The binder covers a mostly helical surface of SigM, an ECF RNA polymerase sigma factor from Mycobacterium tuberculosis, together with a loop near its N-terminus. The binder is a 120-residue nanobody, numbered sequentially rather than by an antibody scheme.

Target sequence: MPPPIGYCPAVGFGGRHERSNAELLAAHVAGDRYAFDQLFRRHHRQLHRLARLTSRTSEDADDALQDAMLSAHRGAGSFRYDAAVSSWLHRIVVNACLDRLRRAKAHPTAPLEDVYPVADRTAQVETAIAVQRALMRLPVEQRAAVVAVDMQGYSIADTARMLGVAEGTVKSRCARARARLARLLGYLNTGVNIRR

Starting nanobody: EVQLVESGGGVVQPGGSLRLSCAASGFRLSMYLMSWVRQAPGKGPEWVSSIRIFPGSTLYADSVKGRFTISRDNSKNTLYLQMNSLRPEDTALYYCAKEADGYSGTFDYSSQGTLVTVSS

Backbone model:
Amino acid sequence: MPPPIGYCPAVGFGGRHERSNAELLAAHVAGDRYAFDQLFRRHHRQLHRLARLTSRTSEDADDALQDAMLSAHRGAGSFRYDAAVSSWLHRIVVNACLDRLRRAKAHPTAPLEDVYPVADRTAQVETAIAVQRALMRLPVEQRAAVVAVDMQGYSIADTARMLGVAEGTVKSRCARARARLARLLGYLNTGVNIRR
Amino acid sequence: EVQLVESGGGVVQPGGSLRLSCAASGFRLSMYLMSWVRQAPGKGPEWVSSIRIFPGSTLYADSVKGRFTISRDNSKNTLYLQMNSLRPEDTALYYCAKEADGYSGTFDYSSQGTLVTVSS
Repeated sequence: MPPPIGYCPAVGFGGRHERSNAELLAAHVAGDRYAFDQLFRRHHRQLHRLARLTSRTSEDADDALQDAMLSAHRGAGSFRYDAAVSSWLHRIVVNACLDRLRRAKAHPTAPLEDVYPVADRTAQVETAIAVQRALMRLPVEQRAAVVAVDMQGYSIADTARMLGVAEGTVKSRCARARARLARLLGYLNTGVNIRR
Repeated sequence: EVQLVESGGGVVQPGGSLRLSCAASGFRLSMYLMSWVRQAPGKGPEWVSSIRIFPGSTLYADSVKGRFTISRDNSKNTLYLQMNSLRPEDTALYYCAKEADGYSGTFDYSSQGTLVTVSS
């Protein structure tokens, strides 16, 4: 049996039309042993970035992403196609990250973050990088809360339950995160404009 | 810093066995498609085996099916190739490779390689 789609660099796959996310997920549920690998390969960079934003360390992010993808692989038959598959994958990743943060609450050390990297590739890429760098400068508890609520649309109540904290704690973490992001992103813009 | 360091090569008689190891650092090997590739003297690279993220997702070249087993130990971040029933045509430089981020079908890192020689 020849190797499947996406194996090894000597093998490319023909086909002018790639299957949609929903088609790949449905094919996986139907027994196509390679469809989920294609789905994951399509989304890997975005899902890994999301895991990094929602985790204390790179190691935790990798573990959470692996757990999330195994859960999605096993649970695909339960997906109801009432939302985008990509949104479903993103929520599974965030759920895994928040669950790991809840379990690992004993050792909060805020890591020092690097300064803004060297600019000037493209404006759109630089803006996305600036937001990501600002998020990474937040304490992980504040970052996880604002990622869940503001980026992924979780309710305060759901976020509190998933993190094992009171709703008021989630509200205060989000408020502090938003205030700090405003200052960090305002510093980037103000630094360019120079307040003398 | 991504590194792949392999070991376990050597000289063995036909019918013998060897186990190759590939220790990874700087990334979780269980999150990527990982492969063993071999290159016999005077020949181009030949894909041998791959392992994916998902359980039971192992692949083998026809030339090694039933004789070679790829596996990993996530706690040691180490990839293995168990080679049994070795034949003279298995003589090659063996190396492990990591698929690039974004799962593009290309490799971005490989080990230097360990020589396996099968001769009487």

All structures here are predicted, and every effect comes from a computed assessment of the interface rather than a measurement. Each round mutates the parent sequence, the best nanobody so far, and is compared with it.

## Round 1

What happens with F54K in CDR2, together with E99Y and T106W in CDR3?

Result: The modelled interaction gets weaker. The mutations move aromatic bulk between loops and make the binder more positive, but neither design has a reliable placement on SigM, so contacts cannot explain the loss.

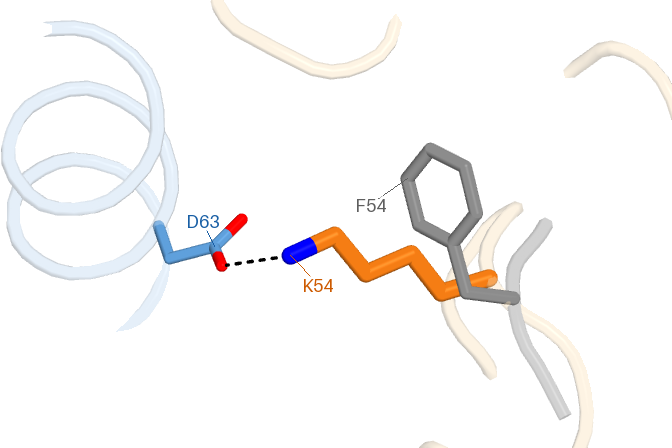
F54K near target D63, with the old binder overlaid on the new pose (old side chain gray, new orange, target blue). Here and below, any dashes link polar atoms that lie close in one sampled model; the text follows the consensus of the predictions, so the two can differ.

## Round 2

What does M31Y, an aromatic replacement for a flexible CDR1 side chain, do?

Result: It slightly weakens the modelled interaction. The binder's position remains too uncertain to say why.

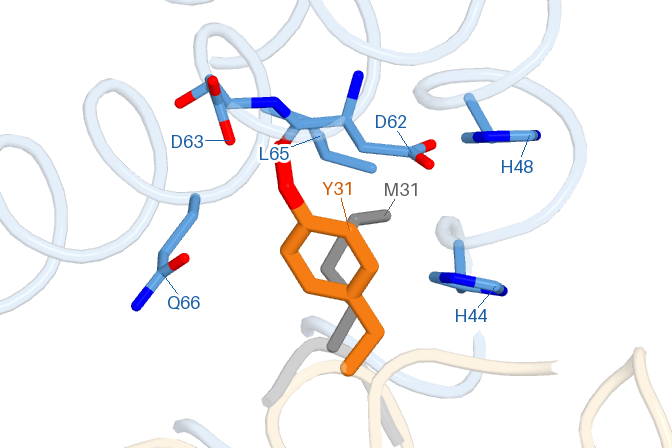
M31Y with target H44, D62, L65 and Q66.

## Round 3

How does S104I in CDR3 fare?

Result: The modelled interaction is weaker. A small polar residue becomes branched and hydrophobic, but neither has dependable contacts to interpret.

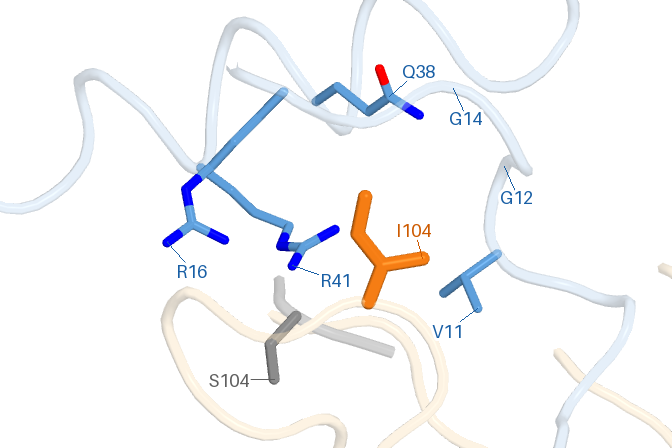
S104I near target V11, Q38 and R41, with the old binder overlaid on the new pose.

## Round 4

What if S104I comes with R28I in CDR1?

Result: Again the modelled interaction weakens. The pair also removes a positive charge, though without a trustworthy pose the role of that charge is unclear.

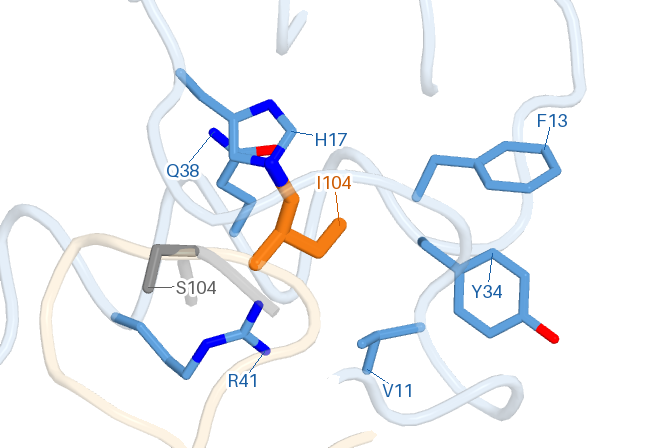
S104I near target F13, Y34 and R41, with the old binder superimposed on the new pose.

## Round 5

What follows from pairing R28T and M31F in CDR1?

Result: The modelled interaction stays about the same. Removing a charge and adding a ring leaves the placement unresolved, and the starting nanobody is still the parent sequence.

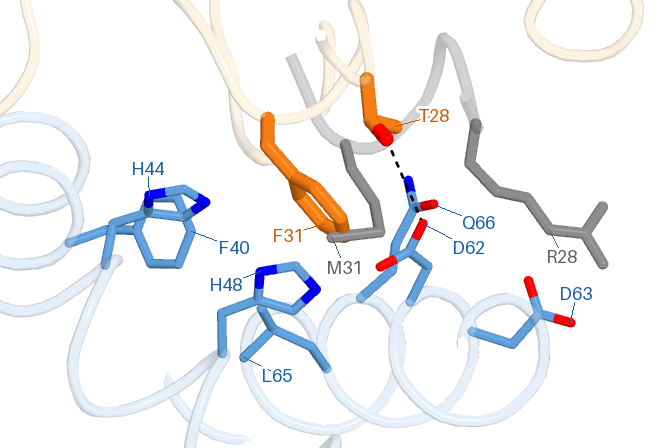
R28T and M31F with target F40, H44, D62 and D63.

## Round 6

What do I53V and S57N do in CDR2?

Result: The modelled interaction gets stronger, and both mutations are carried forward. A credible pose emerges, in which binder V53 rests against target F40 and makes a backbone hydrogen bond to target D37. Binder N57 only grazes target R33 and Y34. The smaller valine may let the loop settle against the helix, but neither mutation is tested alone.

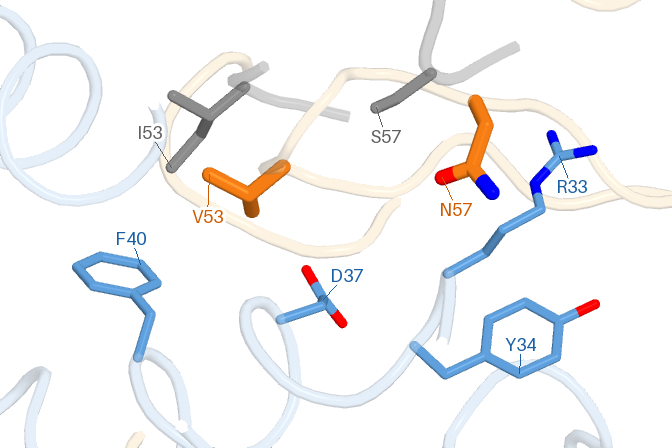
I53V and S57N with target R33, Y34, D37 and F40.

## Round 7

How does the design respond to R28N in CDR1 and E99W in CDR3?

Result: The modelled interaction becomes far weaker. In the parent sequence, R28 lies against target D62 and forms a salt bridge with target D63, while binder E99 pairs with target R41. Removing both charges plausibly explains why the pose is no longer reliable, although their separate shares are unknown.

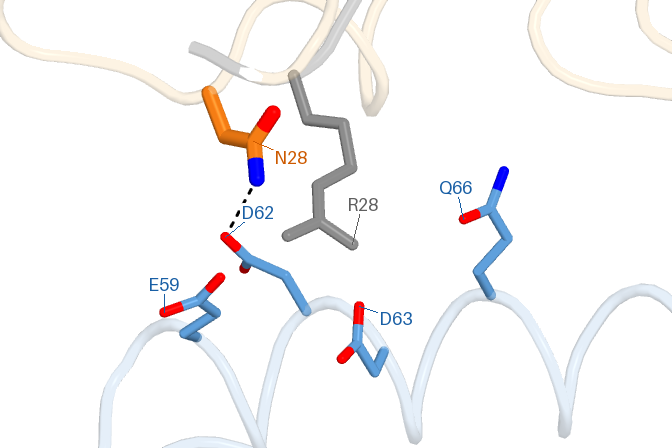
R28N with target E59, D62, D63 and Q66.

## Round 8

What comes of Y103E, which puts an acid in place of a CDR3 ring?

Result: A stronger modelled interaction, so Y103E joins the parent sequence. The tyrosine touches target F13, E18 and Q38, hydrogen bonding to the last. Glutamate keeps a bond to Q38 and adds a salt bridge to target R42 and a backbone-to-backbone hydrogen bond with target R41. An acid appears to suit this basic patch. Elsewhere, binder R28 gains a salt bridge to target D62.

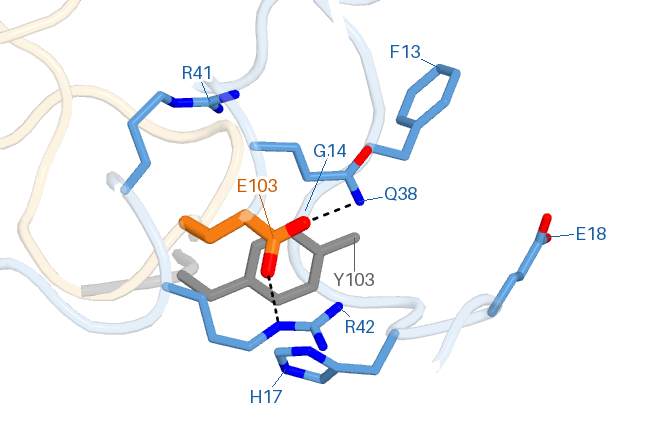
Y103E with target F13, E18, Q38, R41 and R42.

## Round 9

What does M31F in CDR1 do on its own?

Result: The modelled interaction weakens. Phenylalanine keeps methionine's contacts with target F40, L65 and Q66 and also reaches H44 and D62. However, the pose shifts, and binder R52, L59 and Y95 lose their packing against target D37, Y34 and P3, respectively. In this pose, the rigid ring may gain local contact at the expense of the wider fit.

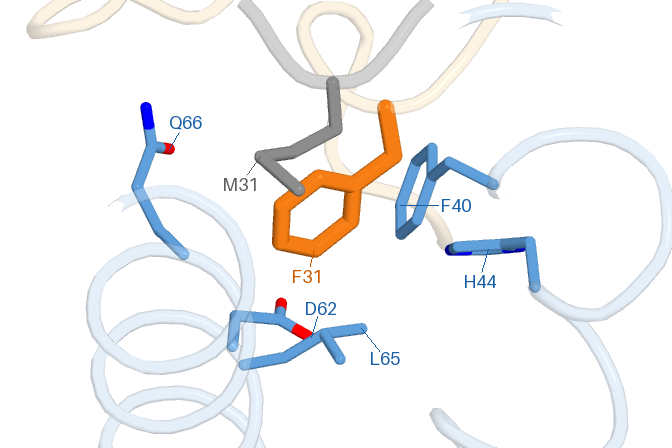
M31F with target F40, H44, D62, L65 and Q66.

## Round 10

What about R52I in CDR2 with E103H and Y109F in CDR3?

Result: Together they weaken the modelled interaction. Two salt bridges disappear, from binder R52 to target D37 and from binder E103 to target R42, although the histidine hydrogen bonds to target R41. Binder position 109 hardly reaches the target either way. Lost charge pairing is a possible cause, but no mutation is isolated.

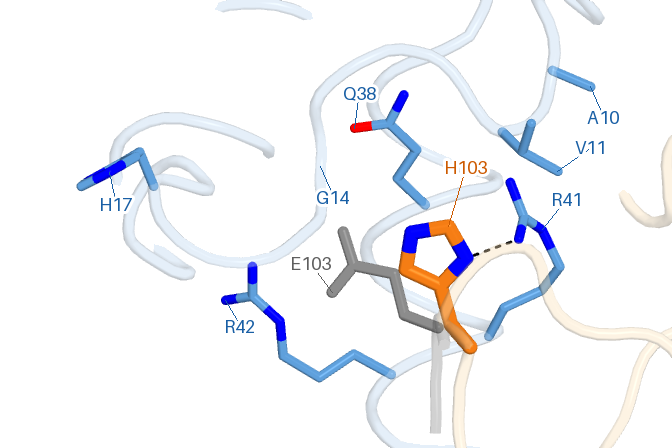
E103H with target Q38, R41 and R42.

## Round 11

How does N57Y in CDR2 affect the design?

Result: The modelled interaction gets weaker. Binder N57 by now hydrogen bonds to the backbone of target R33 and leans on target Y34. Tyrosine touches both but loses the bond, suggesting that a short polar side chain fits better. The salt bridge between binder R28 and target D62 also goes.

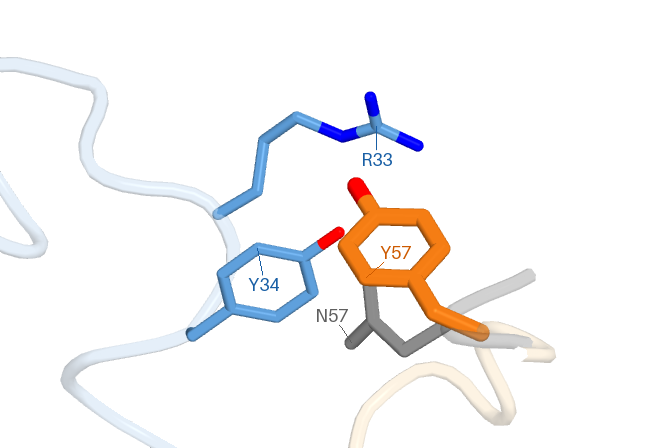
N57Y with target R33 and Y34.

## Round 12

What happens when G102W puts tryptophan in the middle of CDR3?

Result: The modelled interaction is far weaker, and no dependable pose remains. The glycine only brushes target R41 and R42, so its value may lie in its small size or in the backbone shapes it allows.

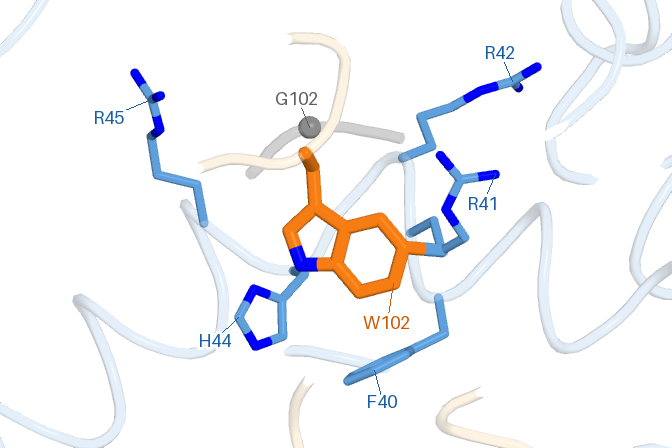
G102W with target R41, R42, H44 and R45.

## Round 13

What do L33A, R52L and D101E, one in each CDR, do together?

Result: They strengthen the modelled interaction, and all are kept. Binder D101 only rests on target R45, whereas the longer E101 also touches target H44, hydrogen bonds to H48 and makes a backbone hydrogen bond to R45. Binder L52 retains arginine's packing on target Y34 and D37, giving up the D37 salt bridge but removing a positive charge beside target R41. Binder A33 largely withdraws from leucine's contacts with target V11 and R41.

Longer reach and less repulsion may outweigh the losses, which include the hydrogen bond from binder E103 to target Q38, but the credit belongs to the set.

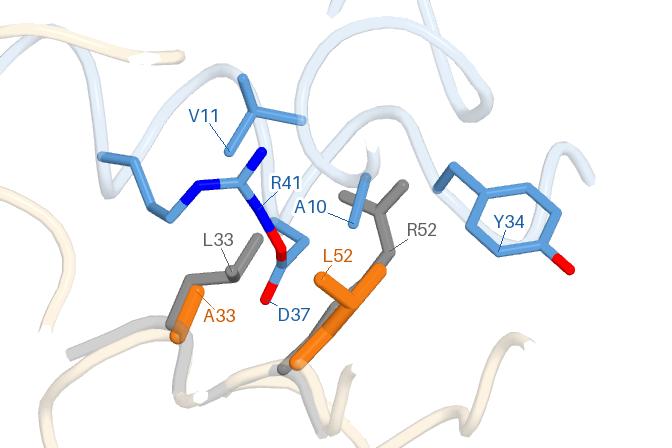
R52L and L33A with target V11, Y34, D37 and R41.

## Round 14

What is the effect of L52R, V53T and N57S, all in CDR2?

Result: The modelled interaction weakens, so the parent sequence stands. Binder R52 regains its salt bridge to target D37 and bonds to the backbone of target A10, but again sits near the target's positive R41. Binder T53 adds a hydrogen bond to D37 while losing valine's packing on target F40 and R41. Binder S57 still bonds to target R33, though no longer to its backbone. The new polar contacts may not make up for repulsion and lost packing.

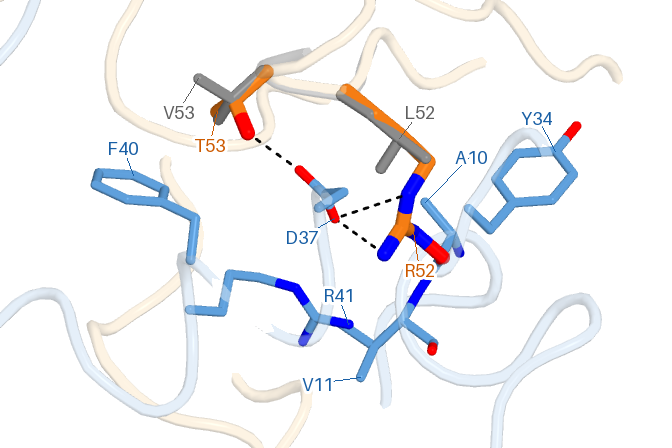
L52R and V53T with target A10, D37, F40 and R41.

## What does SigM want from a binder?

The best design comes from round 13 and carries L33A, R52L, I53V, S57N, D101E and Y103E. Its modelled interaction is far stronger than the starting nanobody's, and its interface is predicted with moderate confidence.

Final nanobody: EVQLVESGGGVVQPGGSLRLSCAASGFRLSMYAMSWVRQAPGKGPEWVSSILVFPGNTLYADSVKGRFTISRDNSKNTLYLQMNSLRPEDTALYYCAKEAEGESGTFDYSSQGTLVTVSS

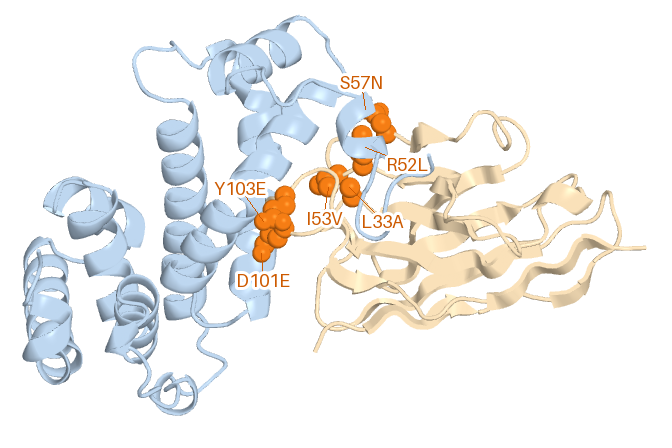
The final complex, with the target pale blue, the binder pale orange and the mutated side chains as orange spheres.

The predictions favor a hydrophobic center, with binder M31, V53 and F54 gathered around target F40, and F54 extending to target F36, M69 and L70. Beside it, they favor an uncharged L52 and a short, polar N57 against target Y34. Binder P45, W47, G105 and F107 hold the target's N-terminal stretch.

Around the center, they favor complementary charges: binder R28 at target D62 and D63, binder E99 at target R41, and binder E101 at target R45 and H48. Glutamate is also preferred to tyrosine at binder 103, though it is not among the main final contacts.

The predictions argue against aromatic bulk at binder 31, 57 and 102, and against removing the charges at 28 and 99 together. Extra local contacts do not ensure a stronger modelled interaction when others are lost in exchange.